# Mutational analysis of a minibinder against a Gulosibacter serine hydrolase

The target was a class A beta-lactamase-related serine hydrolase from Gulosibacter.

Target sequence: MLDLSHARRLALRRGGRAHLLVTHRGDTVLDERLGVGAEAAFWPFSVSKIFIATLVWALRDDGVLDVDAPVANYWPEFAAAGKKAITVRDVLRHRSGLPRIGTEVDEVLVMTDWQRATSRIAAATPIHAPDQEPAYEWLAWGFILGEVARRATGAELDELLRERILEPIGASGTYLGLPDTERWRAVPFVGRDVSSIVTATVLNRASVRRAIIPAGGVSTRASDLTSLLEALRLGGDALDLDRATVTEMTAPSNAGRFDRYAGSRVWWGQGVQLGQPGKRALRASAFGRKSSARAFGHNGSNVSIAWTDPDRELTFVYLSGLIEPFPVNRLRLMAIEDAVLTAVDAA

Starting binder sequence: SDYNSYLSDTLSFILSVVIMIAAKVGHDRLKELAEKAKKIVDDNSGDDVNGEIAELLKEIVDGLKDVVGLDEDHQDVIEYIIEILNDVVKELQ

Co-folded model of the target and the binder:
């Protein structure tokens, strides 16, 4: 018997406005809405990367782009400063050598201005040769992949995501850039210390919520994100993807190498994070300690997290507006995730 | 080997959280134990330290049980760390 009461209590104790949605074998087994309704739209940080990675792989399946081609084949300006050989796949793997658009403060200042962000990326010098080591590309990842998609199709990125990914799975509450007409759905961020309050204040600006920020700004509701992850877990048919494409997207590209820009050891797939292999009490995965190596999804700045574990037929979505300081925020999310994994394993 | 994974960056990270909590509530013995364990982990000595680490982690768990009610903001985190450390001790033995 599946007893999720501990996971529920942990989410309640953490507090804040949140939606914890868990499915097992395709059935909803936990649907906890903390101060929000079902239509609540969360700005999910890097959980957004799941949507964008899926779009890029779908465009590859459609024959629109080649992930093994240089980015510069689509976006010629990108070749500057020695970037001619960087491939779309290098970017998907966080191997382009472009982890930041300047400092973290600089990224926040330019992230609402597509032209400024992409111009800075095109002019930037990589920190290493392509495919040399992982260096998590916090926001640049989304601008690079988004500009490739725009140049390859001639379409705007938000329209492309809507038509190719969101509509086929009925994800009608998800937006790359939240329109003003939908702002009533936006969950505000709150913080518990000075640093977190400052971050929340910046991210609560309408200009940020409205902006096309592919790596962080795919505002979504929990049920839509569940639908995406379930479509991928089941092999991609609902998205008109070959099963082999989903396998490739979720194939390991890093074996737990330390990534100094992620600040931890990470198992990267090809556009998503992966579960850590092994059965150790200590794992570096953001998906709890017990998720399988085949699990895939993404952490969102230890505020939100979403993943699916195909070996368990389990999909976990936790979207939150509560920003807390590292390292405590990581442990709180891991505790909730492990409570779910423990309950499933006990059943 | 899988055995050496318990001397990983992750254990060092968890012990730094224990040090922070112990300092916050003023529990000097817990802080000393966590600092000692963290130094062994960070030094990556590689010798037969799993027995020494396991004994330190047992004492750290006892200290965490003393303070779990004293830091209500971190009660869930403390309880989770206790669970993790008990599992690690079990695997080291």
């Amino acid at each position: 018997m599946l007893d999720l009461s501990h996971a529920r209590r942990l989410a309640l104790r953490r507090g804040g406005r949140a939606h914890l949605l868990v499915t097992h074998r395709g059935d909803t087994v936990l649907d906890e809405r903390l101060g929000v309704g079902a239509e609540a739209a969360f700005w999910p940080f890097s959980v957004s990367k799941i949507f964008i990675a899926t779009l890029v792989w779908a465009l590859r399946d459609d024959g629109v782009l080649d992930v093994d081609a240089p980015v510069a084949n689509y976006w010629p300006e990108f070749a500057a400063a020695g970037k001619k050989a960087i491939t779309v796949r290098d970017v998907l793997r966080h191997r382009s050598g472009l982890p930041r658009i300047g400092t973290e403060v600089d990224e926040v200042l330019v992230m609402t201005d597509w032209q400024r962000a992409t111009s800075r990326i095109a002019a930037a010098t990589p920190i290493h040769a392509p495919d040399q080591e992982p260096a998590y590309e916090w926001l640049a990842w989304g601008f690079i992949l988004g500009e490739v998609a725009r140049r390859a199709t001639g379409a705007e990125l938000d329209e492309l995501l809507r038509e190719r990914i969101l509509e086929p799975i009925g994800a009608s509450g998800t937006y790359l850039g939240l329109p003003d007409t939908e702002r009533w759905r936006a969950v505000p961020f709150v913080g518990r210390d000075v640093s977190s309050i400052v971050t929340a204040t910046v991210l609560n600006r309408a200009s940020v919520r409205r902006a096309i920020i592919p790596a962080g700004g795919v505002s979504t509701r929990a049920s839509d994100l569940t639908s995406l992850l379930e479509a991928l877990r089941l092999g991609g048919d609902a998205l008109d993807l070959d099963r082999a494409t989903v396998t490739e997207m979720t194939a390991p590209s890093n074996a737990g190498r330390f990534d100094r820009y992620a600040g931890s050891r990470v198992w990267w797939g090809q556009g998503v994070q992966l579960g850590q292999p092994g059965k150790r009490a200590l794992r570096a995965s953001a998906f709890g300690r017990k998720s399988s190596a085949r699990a895939f999804g993404h952490n969102g700045s230890n505020v939100s997290i979403a993943w699916t574990d195909p070996d368990r037929e389990l999909t976990f979505v936790y979207l939150s507006g509560l920003i807390e300081p590292f390292p405590v925020n990581r442990l709180r999310l891991m505790a909730i995730e492990d409570a779910v994994l423990t309950a499933v394993d006990a059943a | 080997s899988d055995y050496n994974s318990y001397l990983s960056d992750t254990l060092s990270f968890i012990l730094s959280v224990v040090i922070m909590i112990a300092a916050k509530v003023g529990h000097d013995r817990l802080k000393e134990l966590a600092e000692k364990a963290k130094k062994i982990v960070d030094d990556n000595s590689g010798d037969d330290v799993n027995g020494e680490i396991a004994e330190l982690l047992k004492e750290i768990v006892d200290g965490l049980k003393d303070v779990v009610g004293l830091d209500e903001d971190h009660q869930d985190v403390i309880e989770y760390i206790i669970e993790i450390l008990n599992d690690v001790v079990k695997e080291l033995q």

All structures and outcomes described here were computed, and none was tested experimentally.

## 1. Leu11Phe and His74Asp

In the starting binder, the initial parent, Leu11 packed against target Leu282 and the loop residue His74 against target Val328. Mutating both gave a lower-ranking variant. Phe11 still met Leu282, while Asp74 exchanged Val328 for a salt bridge with target Arg332, which lost its backbone hydrogen bond with binder Asp73. The new charge pair may not have repaid these losses.

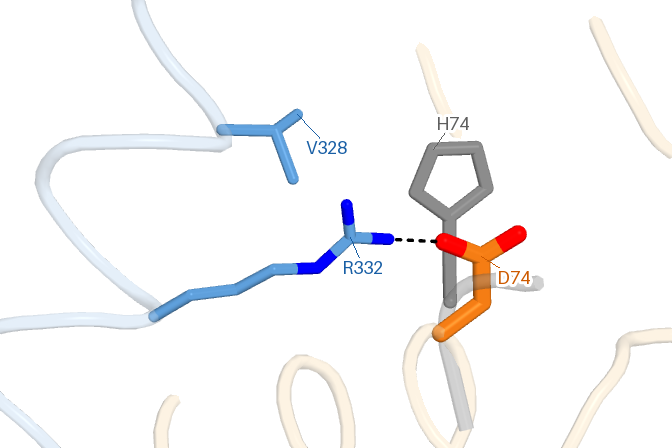
His74Asp beside target Val328 and Arg332, with the old side chain gray, the new one orange and target residues blue. The close-ups each come from a single predicted structure, whose polar contacts are dashed; a bond that most other predictions lack is treated as absent in the text.

## 2. Tyr6Ser and Asp73Glu

Binder Tyr6, in helix 1, grazed target Arg280 and Leu282, and Asp73 made a backbone hydrogen bond with target Arg332. The variant ranked level with the parent and was set aside. Ser6 brushed target Arg265 and Gln276, and Glu73 kept the bond, suggesting that neither original side chain was essential.

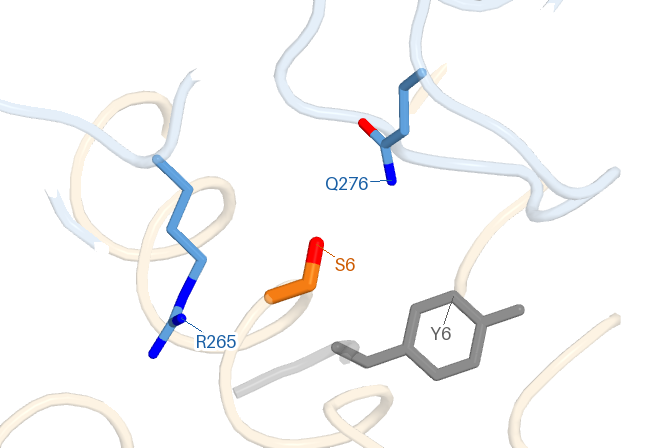
Tyr6Ser with target Arg265 and Gln276, the old binder laid onto the new pose.

## 3. Tyr6Asn and Ile84Gly

Here the peripheral Tyr6 was replaced along with Ile84, which packed from helix 4 against target Leu282 and Arg289. The result ranked lower. Asn6 settled against target Arg265, but Gly84 scarcely reached its former partners. Glycine removes nonpolar surface and tends to destabilize helices, making it the likelier cause.

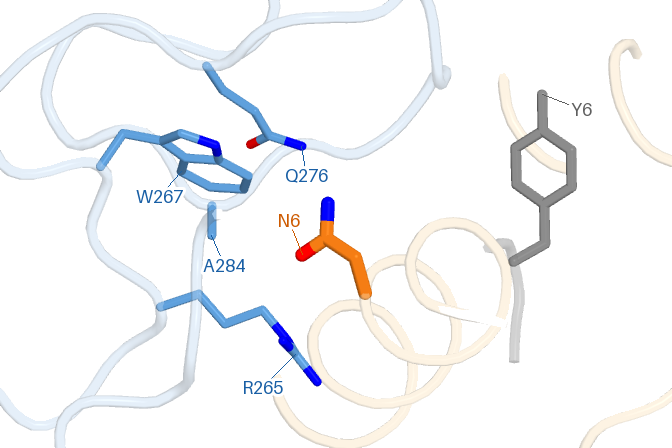
Tyr6Asn with target Arg265, Trp267, Gln276 and Ala284, the old binder laid onto the new pose.

## 4. Val17Gln and Asp76Tyr

Binder Val17 rested on target Pro327 and Leu331, and Asp76 on target Leu10. This variant ranked far lower, and its placement on the target could not be predicted reliably. A polar glutamine may have suited the nonpolar patch poorly, although the two mutations were not separated.

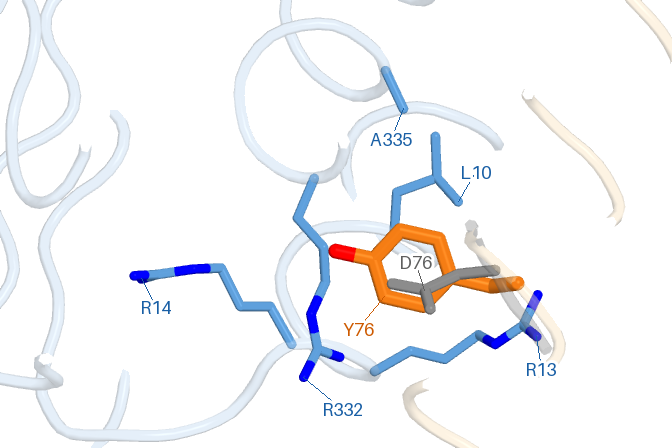
Asp76Tyr with target Leu10, Arg13, Arg14, Arg332 and Ala335.

## 5. Asp2Tyr and Ser8Tyr

Near the binder's N-terminus, Asp2 lay at the edge of target Arg280, while Ser8 had no consistent partner. The ranking was essentially unchanged, and the parent was retained. Neither tyrosine engaged the target steadily, so the added aromatic surface apparently went unused.

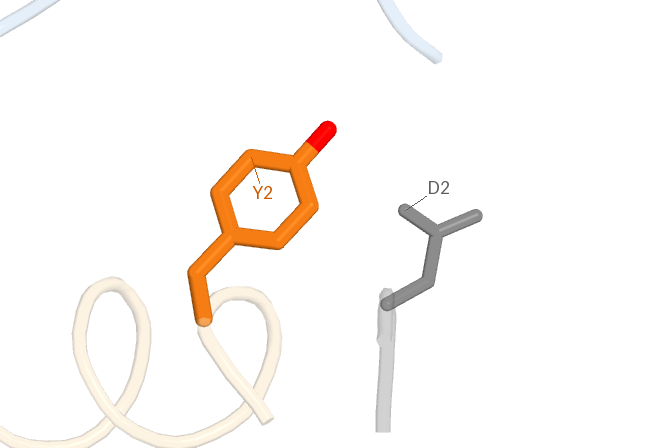
Asp2Tyr, the old binder laid onto the new pose, with no target residue near enough to draw.

## 6. Ser5Gln and Glu91Val

Binder Ser5 made no regular contact, whereas Glu91, in helix 4, packed against target Arg280 and Ala281 and hydrogen-bonded to the Ala281 backbone. The pair of mutations ranked lower. Gln5 only skimmed target Arg265, and Val91 lost steady contact, probably because its short, nonpolar side chain could neither reach the loop nor hydrogen-bond to it.

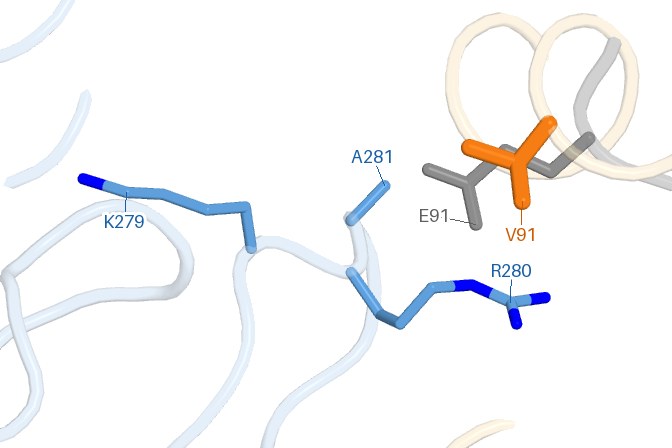
Glu91Val with target Lys279, Arg280 and Ala281.

## 7. Asp2Val, Tyr6Ala, Thr10Glu and Asp73Glu

Binder Asp2 and Tyr6 lightly touched target Arg280, Thr10 packed on target Leu282, and Asp73 had its backbone bond with target Arg332. The variant ranked higher and became the parent, carrying all four mutations forward.

Glu10 packed against target Leu282 and Arg283 and formed a salt bridge with target Arg330. Val2 gained a backbone hydrogen bond with Arg280, Ala6 packed on target Arg265, and Glu73 preserved the existing bond. A long acidic side chain plausibly suited this arginine-rich surface, but no single mutation could be credited.

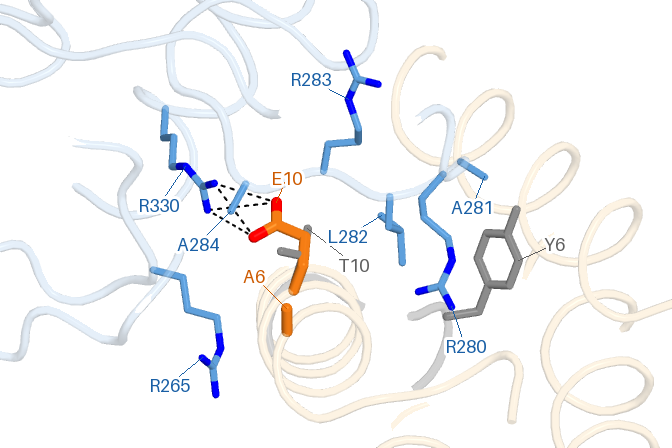
Thr10Glu and Tyr6Ala with target Arg265, Arg280, Ala281, Leu282, Arg283, Ala284 and Arg330.

## 8. Ala6Trp and Asp76Tyr

In the parent, Ala6 lay against target Arg265, and Asp76 contacted target Leu10 and formed a salt bridge with target Arg13. The aromatic replacements ranked lower. Trp6 spread over target Arg265, Gln276 and Ala284, while Tyr76 added packing and hydrogen bonds to the target backbone. However, the Asp76 salt bridge disappeared and binder Glu73 approached the like-charged target Glu324, which may have outweighed the extra contact.

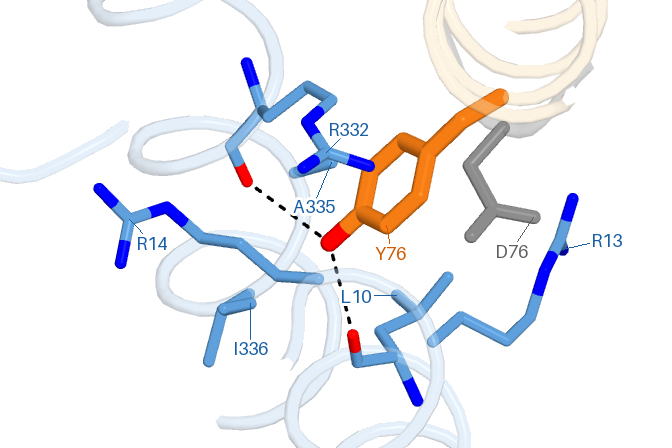
Asp76Tyr with target Leu10, Arg13, Arg14, Arg332, Ala335 and Ile336.

## 9. Asn4Asp and Ile21Phe

Binder Asn4 was only just in contact with target Arg280, and Ile21, in helix 1, had no stable partner. Together the mutations ranked higher, and both were kept. Asp4 made no steady contact and Phe21 merely brushed target Val328, so their own contacts did not explain the gain. It may have been indirect: binder Glu72 gained a backbone hydrogen bond with target Arg13, and Asp76 a salt bridge with target Arg332.

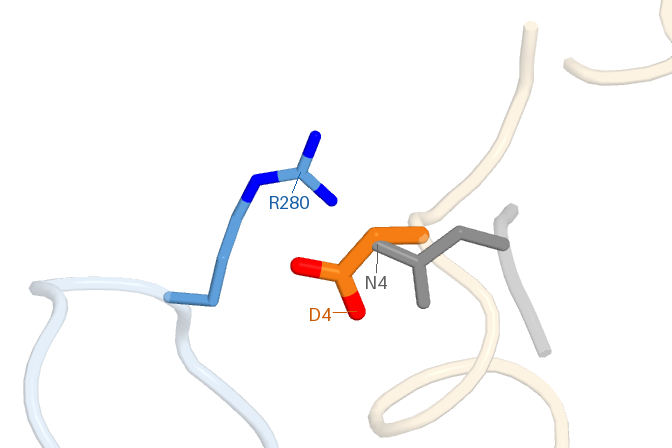
Asn4Asp with target Arg280.

## 10. Leu7Asn, Glu10Tyr, Asp76Trp and Val77Asp

Binder Leu7 packed on target Arg280 and Leu282, and Val77 on target Leu331 and Arg332. Glu10 formed a salt bridge with target Arg330, as did Asp76 with target Arg13 and Arg332. The variant ranked far below the parent.

The binder shifted, leaving Asn7 with only faint contacts and breaking the salt bridge between binder Asp9 and target Arg265. Tyr10 hydrogen-bonded to target Asp338, Trp76 packed on Arg13, and Asp77 paired with Arg332. These gains probably could not offset the lost salt bridges and a charge placed against nonpolar Leu331.

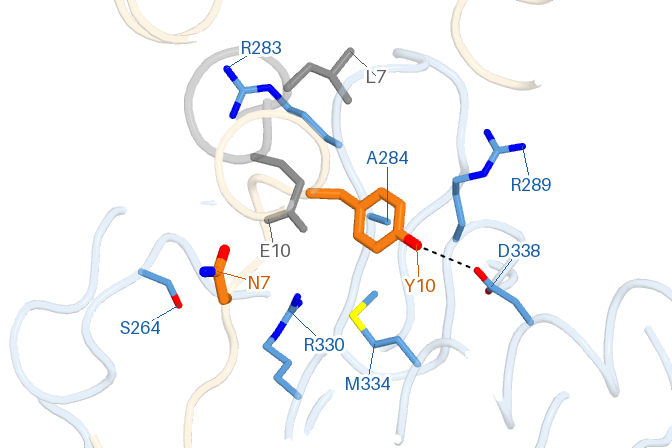
Glu10Tyr and Leu7Asn with target Ser264, Arg283, Ala284, Arg289, Arg330, Met334 and Asp338.

## 11. Val2Ile, Glu72Leu, His74Arg and Ile84Glu

Binder Val2 grazed target Arg280, Glu72 made a backbone bond with target Arg13, His74 lay on target Val328, and Ile84 packed against target Arg289. The combination ranked far lower and yielded no trustworthy pose. Losing nonpolar packing at position 84, or adding positive charge near the target's arginines, could have contributed.

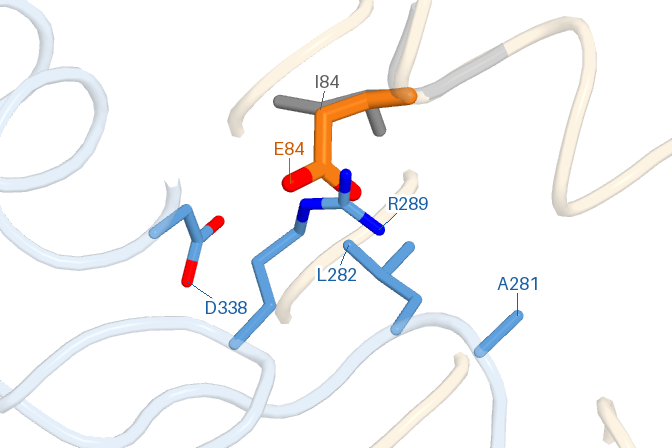
Ile84Glu with target Ala281, Leu282, Arg289 and Asp338, the variant laid onto the earlier design's pose.

## 12. Ser5Leu and Tyr80Met

Binder Ser5 skimmed target Arg265. Tyr80, in helix 4, covered target Leu331, Met334, Ala335 and Asp338, and hydrogen-bonded to Asp338. Replacing them produced a far lower ranking. Leu5 found no steady partner, Met80 retained only Met334 and Ala335, and binder Ile81 lost Leu331. Methionine lacks both the broad ring and the hydroxyl, which probably accounted for much of the decline.

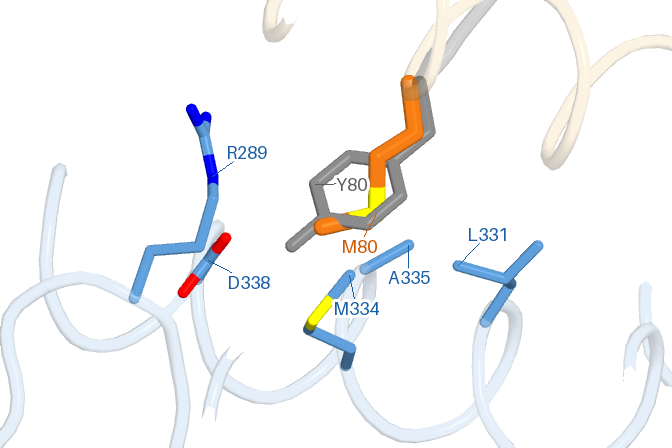
Tyr80Met with target Arg289, Leu331, Met334, Ala335 and Asp338.

## 13. Glu10Phe and Met20Val

Binder Glu10 packed on target Leu282 and Ala284 and paired with target Arg330, while Met20 touched target Pro327. The variant ranked about the same and was not adopted. Val20 lost contact, but Phe10 reached target Ala284, Arg289 and Met334. Aromatic packing may therefore have compensated for the missing salt bridge.

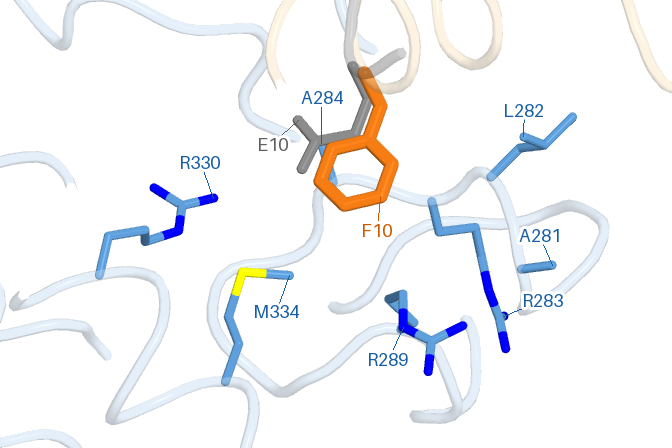
Glu10Phe with target Ala281, Leu282, Arg283, Ala284, Arg289, Arg330 and Met334.

## 14. Ser5Pro and Leu7Phe

Early in helix 1, Ser5 lightly contacted target Arg265, and Leu7 packed against target Arg280 and Leu282. This variant ranked higher and replaced the parent. Pro5 and Phe7 kept the same partners, and binder Ser1 gained a backbone hydrogen bond with Arg280. The larger ring may have packed more fully, or proline may have steadied the start of the helix.

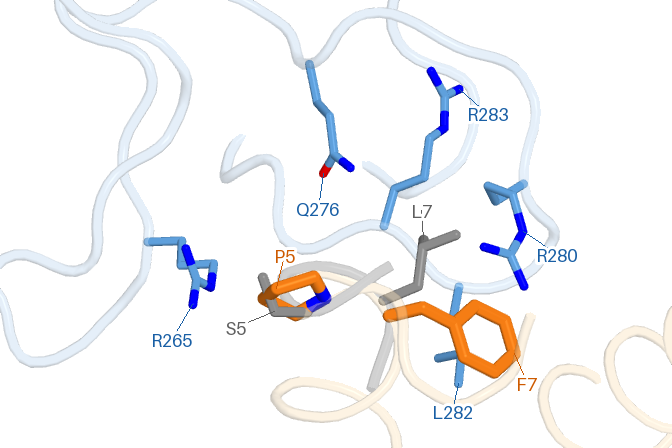
Leu7Phe and Ser5Pro with target Arg265, Gln276, Arg280, Leu282 and Arg283.

## 15. Glu10Ile and Glu91Tyr

Binder Glu10 and Glu91 formed salt bridges with target Arg330 and Arg280, respectively, and Glu91 also hydrogen-bonded to the target Ala281 backbone. The variant ranked lower. Ile10 packed on target Arg283 and Ala284, and Tyr91 on target Lys279, Ala281 and Leu282, but those polar interactions vanished. Binder Ser1 and Phe7 also lost Arg280, suggesting that Glu91 had helped to position it.

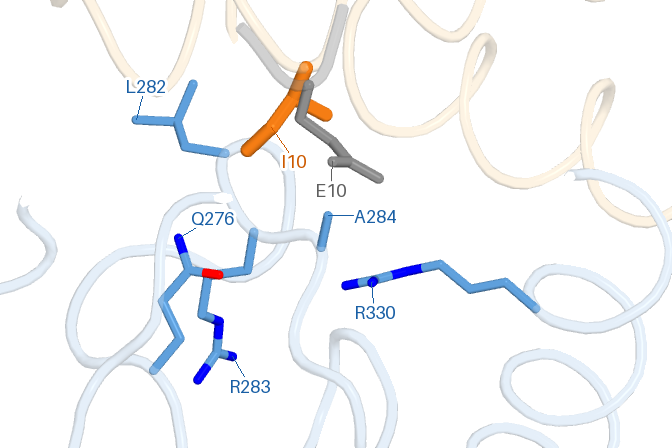
Glu10Ile with target Gln276, Leu282, Arg283, Ala284 and Arg330.

## 16. Ile81Phe and Ile84Lys

In helix 4, Ile81 packed against target Leu331 and Ile84 against target Arg289. With both mutated, the design ranked far lower and could not be placed with confidence. Phenylalanine may have crowded the interface, while lysine would have brought positive charge beside Arg289.

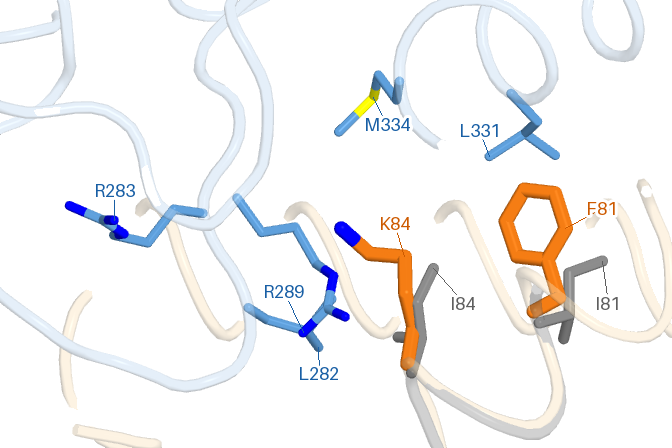
Ile84Lys and Ile81Phe with target Leu282, Arg283, Arg289, Leu331 and Met334, the variant laid onto the earlier design's pose.

## What the predictions favored

Variant 14 was the best design, ranking far higher than the start with a confidently predicted interface. It carried Asp2Val, Asn4Asp, Ser5Pro, Tyr6Ala, Leu7Phe, Thr10Glu, Ile21Phe and Asp73Glu.

Final binder sequence: SVYDPAFSDELSFILSVVIMFAAKVGHDRLKELAEKAKKIVDDNSGDDVNGEIAELLKEIVDGLKDVVGLDEEHQDVIEYIIEILNDVVKELQ

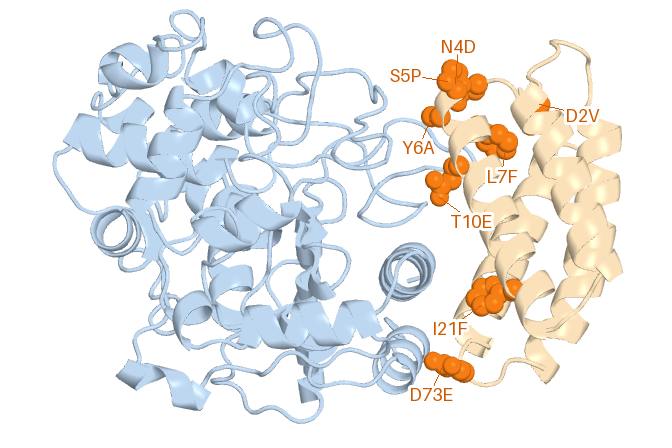
The final complex, with the target pale blue, the binder pale orange and side chains differing from the start as orange spheres.

The predictions favored nonpolar packing bordered by acidic residues. Binder Phe7, Leu11 and Val88 covered target Leu282, while Phe13, Val17, Val77 and Ile81 covered the patch around target Pro327 and Leu331. Binder Tyr80 supplied a ring for packing and a hydroxyl for target Asp338. Around these, binder Asp9, Glu10, Asp76 and Glu91 paired with target Arg265, Arg330, Arg332 and Arg280, respectively, and Glu83 and Asp87 with target Arg289. Position 10 also tolerated phenylalanine, and a small residue sufficed at position 6.

Because mutations were always combined, individual effects remained inferences. Even so, the predictions argued against polar or charged residues at binder positions 17 and 77, bulky aromatics at 76, and replacing Tyr80, Ile84 or Glu91.